The target is a probable cytosol aminopeptidase from bacteria: MMTMKCDMGGAAAVIGAMSVLKDLGVGCRVRAFVPMTDNMLGGDATRPGDVLKIRNGKTIEVLNTDAEGRLILADALSLASEAKPDAMIDLATLTGACMVALGPKIAGLMGNNDSWIEQIEAASDLTGERVWHLPLPADYRKQVESSVADMKNIGGPHGGALTAGLILQEFVADGIPWAHLDIAGPAFTDSDDAEITKGGTGFGVRLLAELAANFSAP

The starting binder is a 122-residue nanobody: QVQLAESGGGLVQAGGSLRLSCAASGRTDSLATMGWFRQAPGKERDFVAGIVVSNGLTYYADSVKGRFTITRDNYKNTLYLQMDSLKPEDTAVYYCKGVTKDARTGARTSVWGQGTLVTVSS

The two are predicted to dock like this:
Amino acid sequence: MMTMKCDMGGAAAVIGAMSVLKDLGVGCRVRAFVPMTDNMLGGDATRPGDVLKIRNGKTIEVLNTDAEGRLILADALSLASEAKPDAMIDLATLTGACMVALGPKIAGLMGNNDSWIEQIEAASDLTGERVWHLPLPADYRKQVESSVADMKNIGGPHGGALTAGLILQEFVADGIPWAHLDIAGPAFTDSDDAEITKGGTGFGVRLLAELAANFSAP
Amino acid sequence: QVQLAESGGGLVQAGGSLRLSCAASGRTDSLATMGWFRQAPGKERDFVAGIVVSNGLTYYADSVKGRFTITRDNYKNTLYLQMDSLKPEDTAVYYCKGVTKDARTGARTSVWGQGTLVTVSS
């Protein structure tokens, strides 16, 4: 149950934002891709050492079956790229490293386009849903190199939030502005906050709604 | 430190216009985002309009689109809210918000003004 809620954290934000956008009559086209599986593609479907082919044709060597979220997102990002959007954003409870680095109230923000990142930071500023811009350092890519596939699904012992983002970037088609929001920290709370009951926080709903309602193509 | 001071509130009849100002002082080169919020009695503070300092990109709440215009004078470090076609529902205390970004650390911090009252009579 608790693991399924973390896997559903990004999906809940997207569904909640889409409900609001329909009522608001926004001036841009929004397409949502929500992988709504409970656990069917988890460790039972893959073993350490397996090589999986993703929708865009790239291959991943699976070295950690517990890091399945990035495999599911890889297919979703590949599918979304086929629609050739003006911009993309993904939200996931992706890494414990992001929670360790930023704590329970700040999401990690990564991406490939400065104008898109600036729009997301402004939506964060105006909604109070906090983000922190993290790098995607090119020299960390070597941590996910594979001798048998195009990449591994996990990097070395350090920089896990950044290497996870580098993996995801490989499934965004060239020229598409993209951002990744690692919500592992703010998606859930174990204690009552003054403003939030224990459980899912709905983090991302207001940010996505503001972003879409006032969208400017990067 | 950035300090924000709102002005321009007052009493106006429905259908009328009013222009709010928010003068920013102090470390204004650290401002990344500015906006207007409003709070009616007994309600939470609601977003009205926002602007990105670097490129002028604007954001509007749906309830004010087409009636309100946010602008910023970079030279005077002053944020404006032009409010046209005012309705009694627009009655609230209006707050200016700034979000600063520390150039050394990247930390973002919210700063609020003290508010200015707008009353729209029917």
């Amino acid at each position: 149950m608790m693991t399924m809620k973390c896997d559903m954290g990004g999906a809940a934000a997207v569904i909640g934002a889409m409900s609001v956008l329909k009522d608001l009559g926004v001036g841009c086209r929004v397409r949502a891709f929500v992988p709504m599986t409970d656990n069917m593609l988890g460790g039972d479907a893959t073993r350490p050492g397996d090589v999986l082919k993703i929708r865009n044709g790239k291959t991943i060597e699976v070295l950690n079956t517990d890091a399945e979220g990035r495999l599911i997102l890889a297919d979703a990002l590949s599918l979304a790229s086929e629609a050739k959007p003006d911009a993309m954003i993904d939200l996931a409870t992706l890494t414990g490293a992001c929670m360790v680095a930023l704590g329970p109230k700040i999401a990690g923000l990564m991406g490939n386009n400065d104008s898109w990142i600036e729009q997301i930071e402004a939506a964060s500023d105006l909604t109070g849903e906090r983000v922190w811009h993290l790098p995607l350092p090119a020299d960390y890519r070597k941590q996910v190199e594979s001798s048998v596939a195009d990449m591994k699904n996990i990097g070395g012992p350090h920089g896990g939030a950044l290497t996870a983002g580098l993996i995801l970037q490989e499934f965004v088609a060239d020229g598409i502005p993209w951002a990744h929001l690692d919500i592992a920290g703010p998606a859930f709370t174990d204690s009552d906050d003054a403003e939030i009951t224990k459980g899912g926080t709905g983090f991302g709903v207001r940010l996505l709604a503001e972003l879409a309602a006032n969208f400017s193509a990067p | 430190q950035v300090q924000l001071a709102e002005s321009g509130g007052g009493l106006v009849q429905a259908g009328g216009s009013l222009r709010l100002s928010c003068a920013a002082s102090g470390r204004t080169d650290s401002l990344a985002t500015m906006g207007w919020f409003r709070q009616a009695p007994g309600k939470e503070r609601d977003f009205v309009a926002g602007i990105v300092v670097s490129n002028g990109l604007t954001y509007y709440a749906d309830s004010v689109k087409g009636r309100f215009t946010i602008t910023r004078d970079n030279y005077k470090n002053t944020l404006y809210l032009q409010m046209d076609s005012l309705k009694p529902e627009d009655t609230a205390v209006y707050y200016c918000k700034g979000v600063t970004k520390d150039a050394r650390t990247g930390a973002r911090t919210s700063v609020w003004g003290q508010g200015t009252l707008v009353t729209v009579s029917s």

The site is mostly helical. One target stretch presents the acidic E118, E121 and D125 beside the nonpolar A122 and L126, and another contributes E210, A213 and N214. The nanobody, numbered sequentially rather than by an antibody scheme, meets them with all three CDRs and part of its framework. Every structure and outcome here is computed, with nothing measured at the bench. Each step modifies the template, meaning the best design so far.

We begin in CDR2 with G50W and N55S. G50 only grazes target L126, while N55 hydrogen-bonds to target E118. The variant is predicted to engage the target more strongly than the starting design does, and it becomes the template. W50 lies against D125 and L126 and hydrogen-bonds to the backbone of target A122, while S55 keeps the bond to E118. An indole filling the space left by glycine is the plausible gain, though the two substitutions are not tested separately.

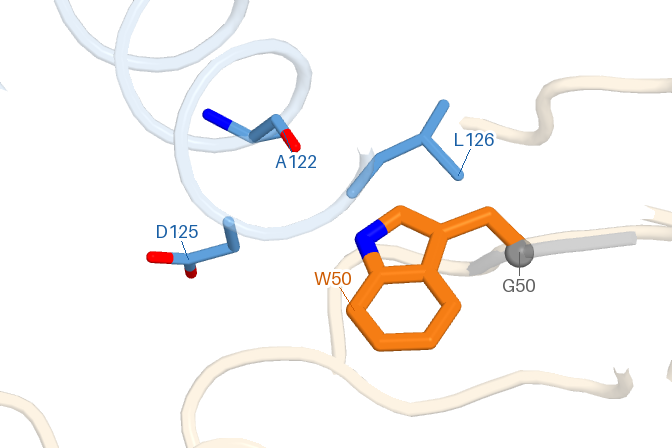
G50W beside target A122, D125 and L126, with the old residue gray, the new one orange and the target's residues blue. Throughout, dashed lines are the polar contacts of just the one model drawn; the description keeps to bonds found in a majority of the models.

Next is T105L in CDR3, where the threonine just brushes target W132. With T105L, the predicted affinity falls, so T105 stays. The leucine finds no lasting partner. Binder R108 gains contact with W132 but stops packing against target D125, and binder W50 loses its hydrogen bond, so the cost may be indirect.

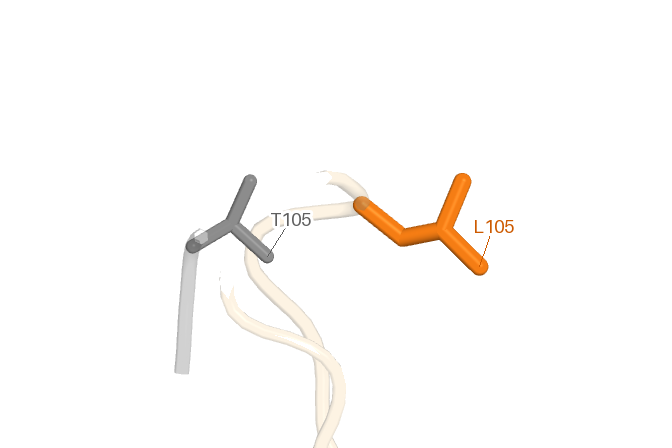
T105L, with the old binder superimposed on the new pose and no target residue near enough to draw.

S55T and Y59L come together in CDR2. S55 bonds to target E118, and Y59 bonds to the backbone of target Q119 while resting on A122, L126 and N214. The variant's modelled binding underperforms the template's by a wide margin, and neither substitution is kept. No reliable pose emerges. Leucine has neither the reach nor the hydroxyl of tyrosine, which makes it my suspect, but T55 may contribute.

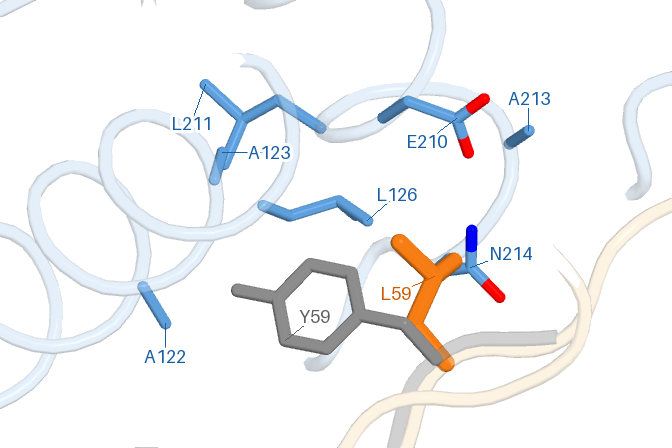
Y59L overlaid on the earlier pose, among target residues including A122, L126, E210 and N214.

V52A trims a CDR2 side chain that sits against target E118. It seems from the prediction that this variant binds more strongly than the template, and A52 is carried forward. The alanine only skims target A122. Binder Y59 adds contact with target A123, while binder K97 gives up a hydrogen bond to the target's D125 backbone. Less bulk here may let the neighbouring side chains settle more closely onto the helix.

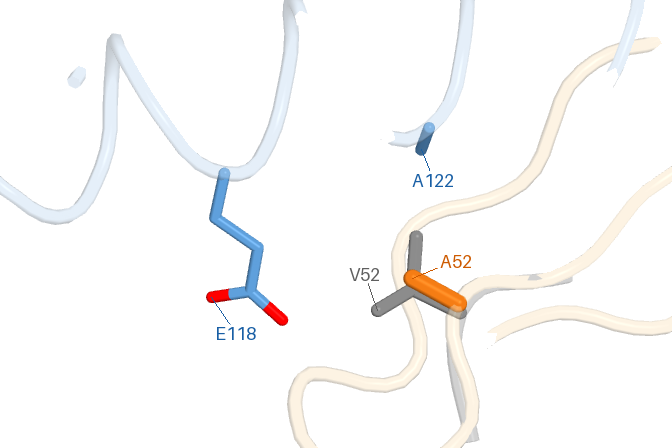
V52A beside target E118 and A122.

R108M replaces the CDR3 arginine that forms salt bridges with target E121 and D125 and also leans on D125. The variant is predicted to engage the target far less strongly than the template does, so R108 stays. The complex cannot be modelled with confidence. Methionine is long and flexible but neutral, which suggests that the charge is what counts.

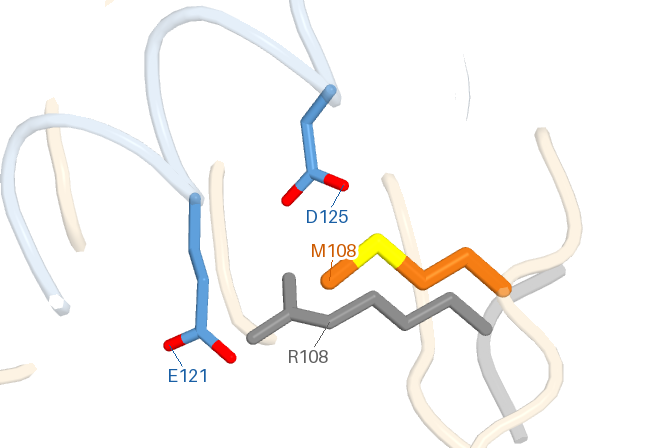
R108M overlaid on the earlier pose, with target E121 and D125.

The next step pairs Y59N with A107H. Y59 now spans target A122, A123, L126 and N214 as well as bonding to the Q119 backbone, whereas A107 in CDR3 hardly reaches target W132. With this pair, the computed affinity falls sharply, and the template is unchanged. There is no trustworthy pose to inspect. Asparagine can hydrogen-bond but probably cannot cover the surface that the ring does, although an effect of H107 cannot be excluded.

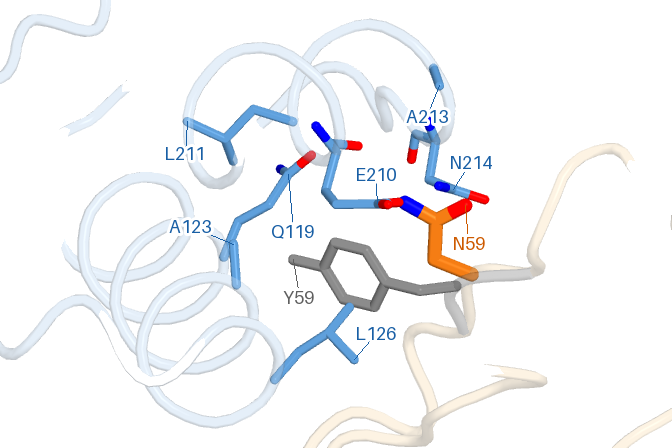
Y59N overlaid on the earlier pose, near target residues including Q119, A123, L126 and N214.

In CDR1, T33A replaces a threonine that touches target A122 and D125 and hydrogen-bonds to the latter. The variant's predicted binding falls far short of the template's, and T33 is retained. Alanine loses the bond and scarcely meets D125. Binder residues 52, 54 and 55 pick up contacts with target E118, but W50 and Y59 lose their bonds to the target backbone, and framework F47 leaves target E210. The threonine may therefore help hold the whole binding face in register.

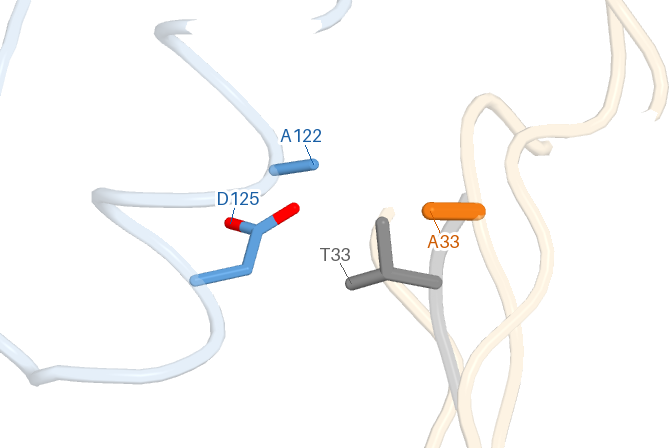
T33A beside target A122 and D125.

Back in CDR2, L57F and T58L change adjacent residues. L57 rests on target Q119, and T58 makes glancing contact with target N214. In the model, this variant appears to bind more strongly than the template, and both substitutions are adopted. F57 spreads across target S115, E118, Q119 and S216, while L58 remains as peripheral as the threonine. The contacts point to the broad ring as the reason, though this step does not isolate it.

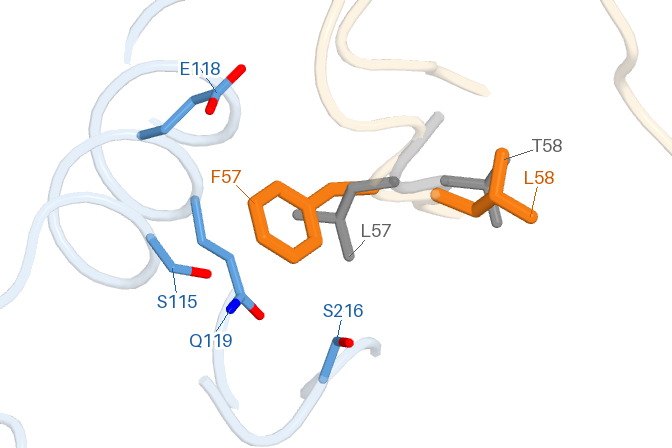
L57F and T58L with target S115, E118, Q119 and S216.

F57R with L58T then exchanges that ring, lying over target S115, E118, Q119 and S216, for a cation, and restores threonine at the edge of target N214. The variant is expected to engage the target much less strongly than the template does, and it is set aside. R57 hydrogen-bonds to S115 and S216 and still touches Q119, while T58 has no consistent contact. Binder Y59 loses its packing against target A123 and E210. The new polar bonds apparently do not repay the lost aromatic packing.

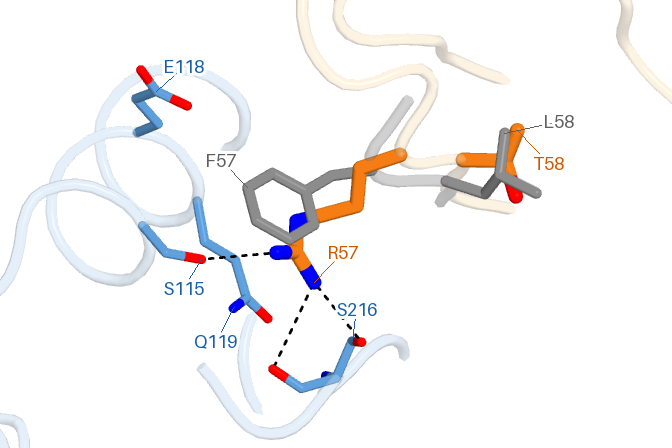
F57R and L58T with target S115, E118, Q119 and S216.

T33I and A52V enlarge two small side chains. T33 contacts target A122 and bonds to D125, and A52 lightly touches target E118 and A122. With both, the predicted affinity drops steeply, and neither is kept. The binder has no dependable placement. Isoleucine keeps threonine's branching but lacks its hydroxyl, and valine undoes an earlier gain, so both could contribute.

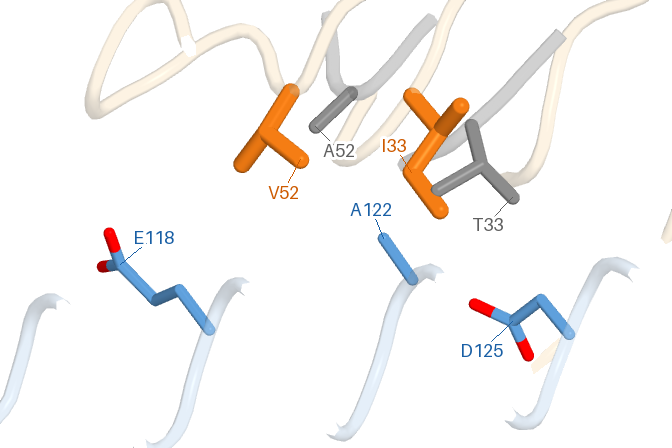
T33I and A52V with target E118, A122 and D125.

F57R is now made alone, leaving L58 in place and again replacing the ring that covers target S115, E118, Q119 and S216. Its computed binding greatly underperforms the template's, so F57 stays. The arginine bonds to both serines and even forms a salt bridge with E118, yet binder Y59 again loses target A123 and E210. This substitution is thus enough for a large predicted loss without any change at 58. I infer that a flat surface, perhaps one that helps seat Y59, matters more here than complementary charge.

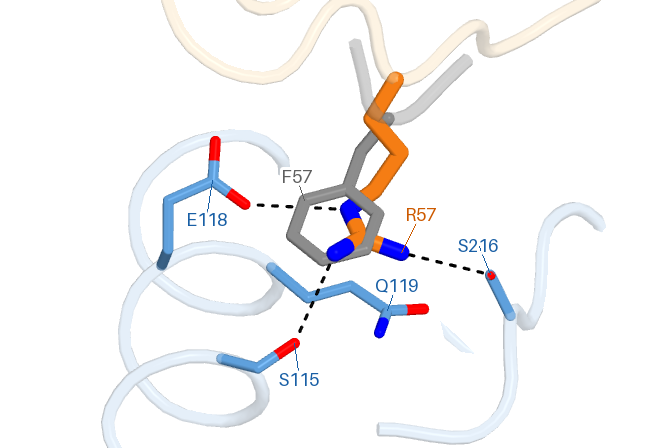
F57R with target S115, E118, Q119 and S216.

L58F and R108Q follow. L58 is only marginally in contact with target N214, while R108 pairs with target E121 and D125. This variant seems, as modelled, to bind less strongly than the template, and it is not taken forward. F58 remains marginal, and Q108 loses both salt bridges, keeping only a slight touch on D125. Binder K101 forms its own salt bridge with D125, and framework D62 loses contact with target L24. The missing arginine is the likelier cause, with the lysine perhaps a partial replacement.

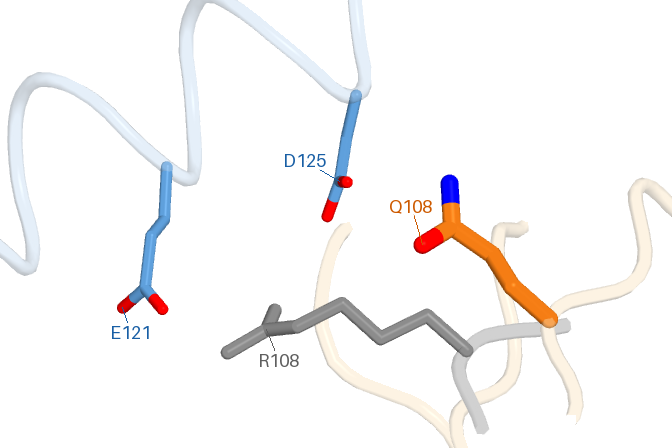
R108Q beside target E121 and D125.

V99T alters a CDR3 valine that lies against target D125. The variant is predicted to engage the target far more weakly than the template does, and V99 remains. No credible pose is available, so contacts cannot explain why swapping a methyl for a hydroxyl costs so much. One possibility is that the hydroxyl would be buried without a well-placed partner.

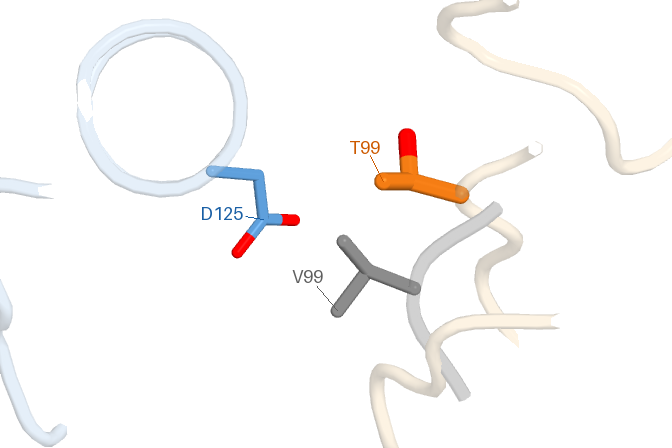
V99T beside target D125.

F57N is combined with R104W. F57 covers target S115, E118, Q119 and S216, whereas R104 in CDR3 has no persistent contact. With these substitutions, the modelled affinity falls a long way, and both are discarded. N57 merely grazes Q119 and S216, and W104 finds no stable partner. Binder Y59 loses target E210, although binder R108 adds packing against target E121. As with arginine at 57, losing the ring is the simplest reading.

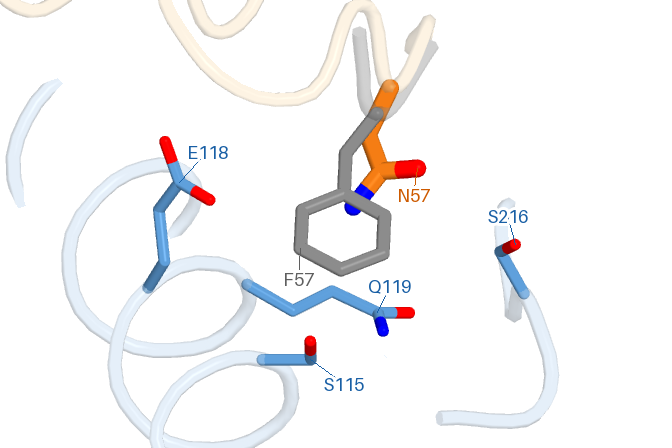
F57N with target S115, E118, Q119 and S216.

G106E and R108T both lie in CDR3, where G106 skims target W132 and R108 bridges target E121 and D125. The variant's predicted binding trails the template's badly, and the template stands. The pose is too uncertain to read. Removing a positive charge and adding a negative one near two carboxylates should be unfavourable, and replacing glycine may also strain the loop.

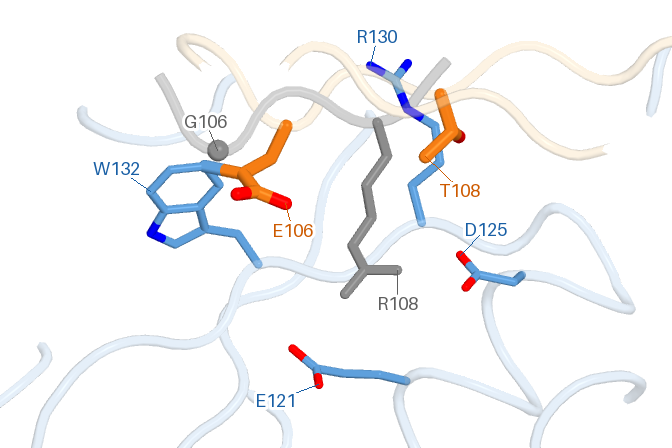
R108T and G106E with target E121, D125, R130 and W132.

R108N on its own puts a short amide in place of the arginine paired with target E121 and D125. The prediction suggests that it binds far less strongly than the template, so it is dropped. N108 only brushes target D125 and W132. Binder K101 again forms a salt bridge with D125, but that is evidently no substitute for an arginine reaching both acids.

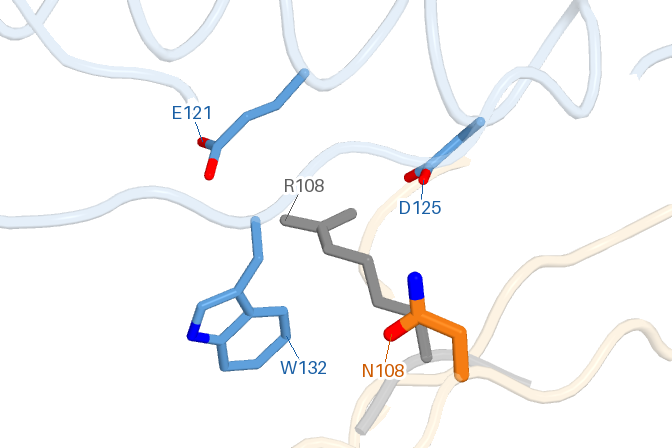
R108N with target E121, D125 and W132.

Y59R and R108F put a charge where a ring sits and a ring where a charge sits. Y59 bonds to the target's Q119 backbone and contacts A122, A123, L126, E210 and N214, while R108 holds target E121 and D125. The variant is predicted to engage the target much less strongly than the template does, and it is not kept. It yields no convincing pose. Each substitution removes chemistry that earlier steps suggest is useful, and their shares cannot be separated.

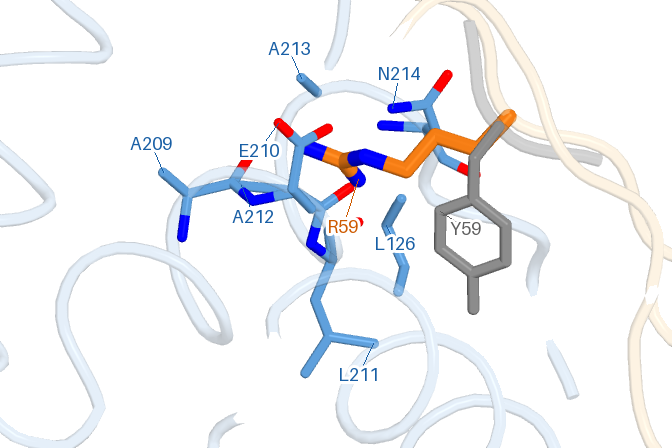
Y59R overlaid on the earlier pose, near target residues including L126, E210, A213 and N214.

The best design overall carries G50W, V52A, N55S, L57F and T58L, all in CDR2. It is predicted to bind far more strongly than the starting nanobody, with moderate confidence in the modelled interface.

Its sequence is: QVQLAESGGGLVQAGGSLRLSCAASGRTDSLATMGWFRQAPGKERDFVAWIAVSSGFLYYADSVKGRFTITRDNYKNTLYLQMDSLKPEDTAVYYCKGVTKDARTGARTSVWGQGTLVTVSS

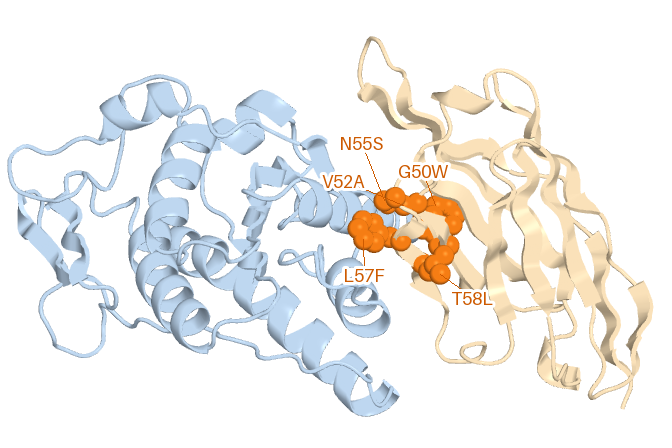
The whole final complex, with the target pale blue, the binder pale orange and the side chains that differ from the start as orange spheres.

Against this target, the predictions favor a binder that lays aromatic side chains across the helices: W50 over target D125 and L126, F57 over S115, E118, Q119 and S216, and Y59 between the two helical stretches. W50 and Y59 also hydrogen-bond to the target backbone. Alanine is preferred to valine at binder position 52, serine at 55 keeps a bond to target E118, and position 58 makes little contact. Around target D125, the favored binder residues are a hydrogen-bonding threonine at 33, a nonpolar valine at 99 and an arginine at 108 that also reaches target E121. The framework, never varied here, adds F37 and F47 against target L126, with Y60, D62 and K65 meeting target N214, L24 and A213 respectively.

The predictions argue against neutralizing binder R108, removing the hydroxyl at 33, adding one at 99, placing leucine at 105, or giving up the rings at 57 and 59, although position 59 is only ever changed alongside another substitution. Acidic as the site is, positive charge is not favored everywhere: arginine suits position 108, but at 57 it is predicted to bind far less well than phenylalanine, even when it makes a salt bridge.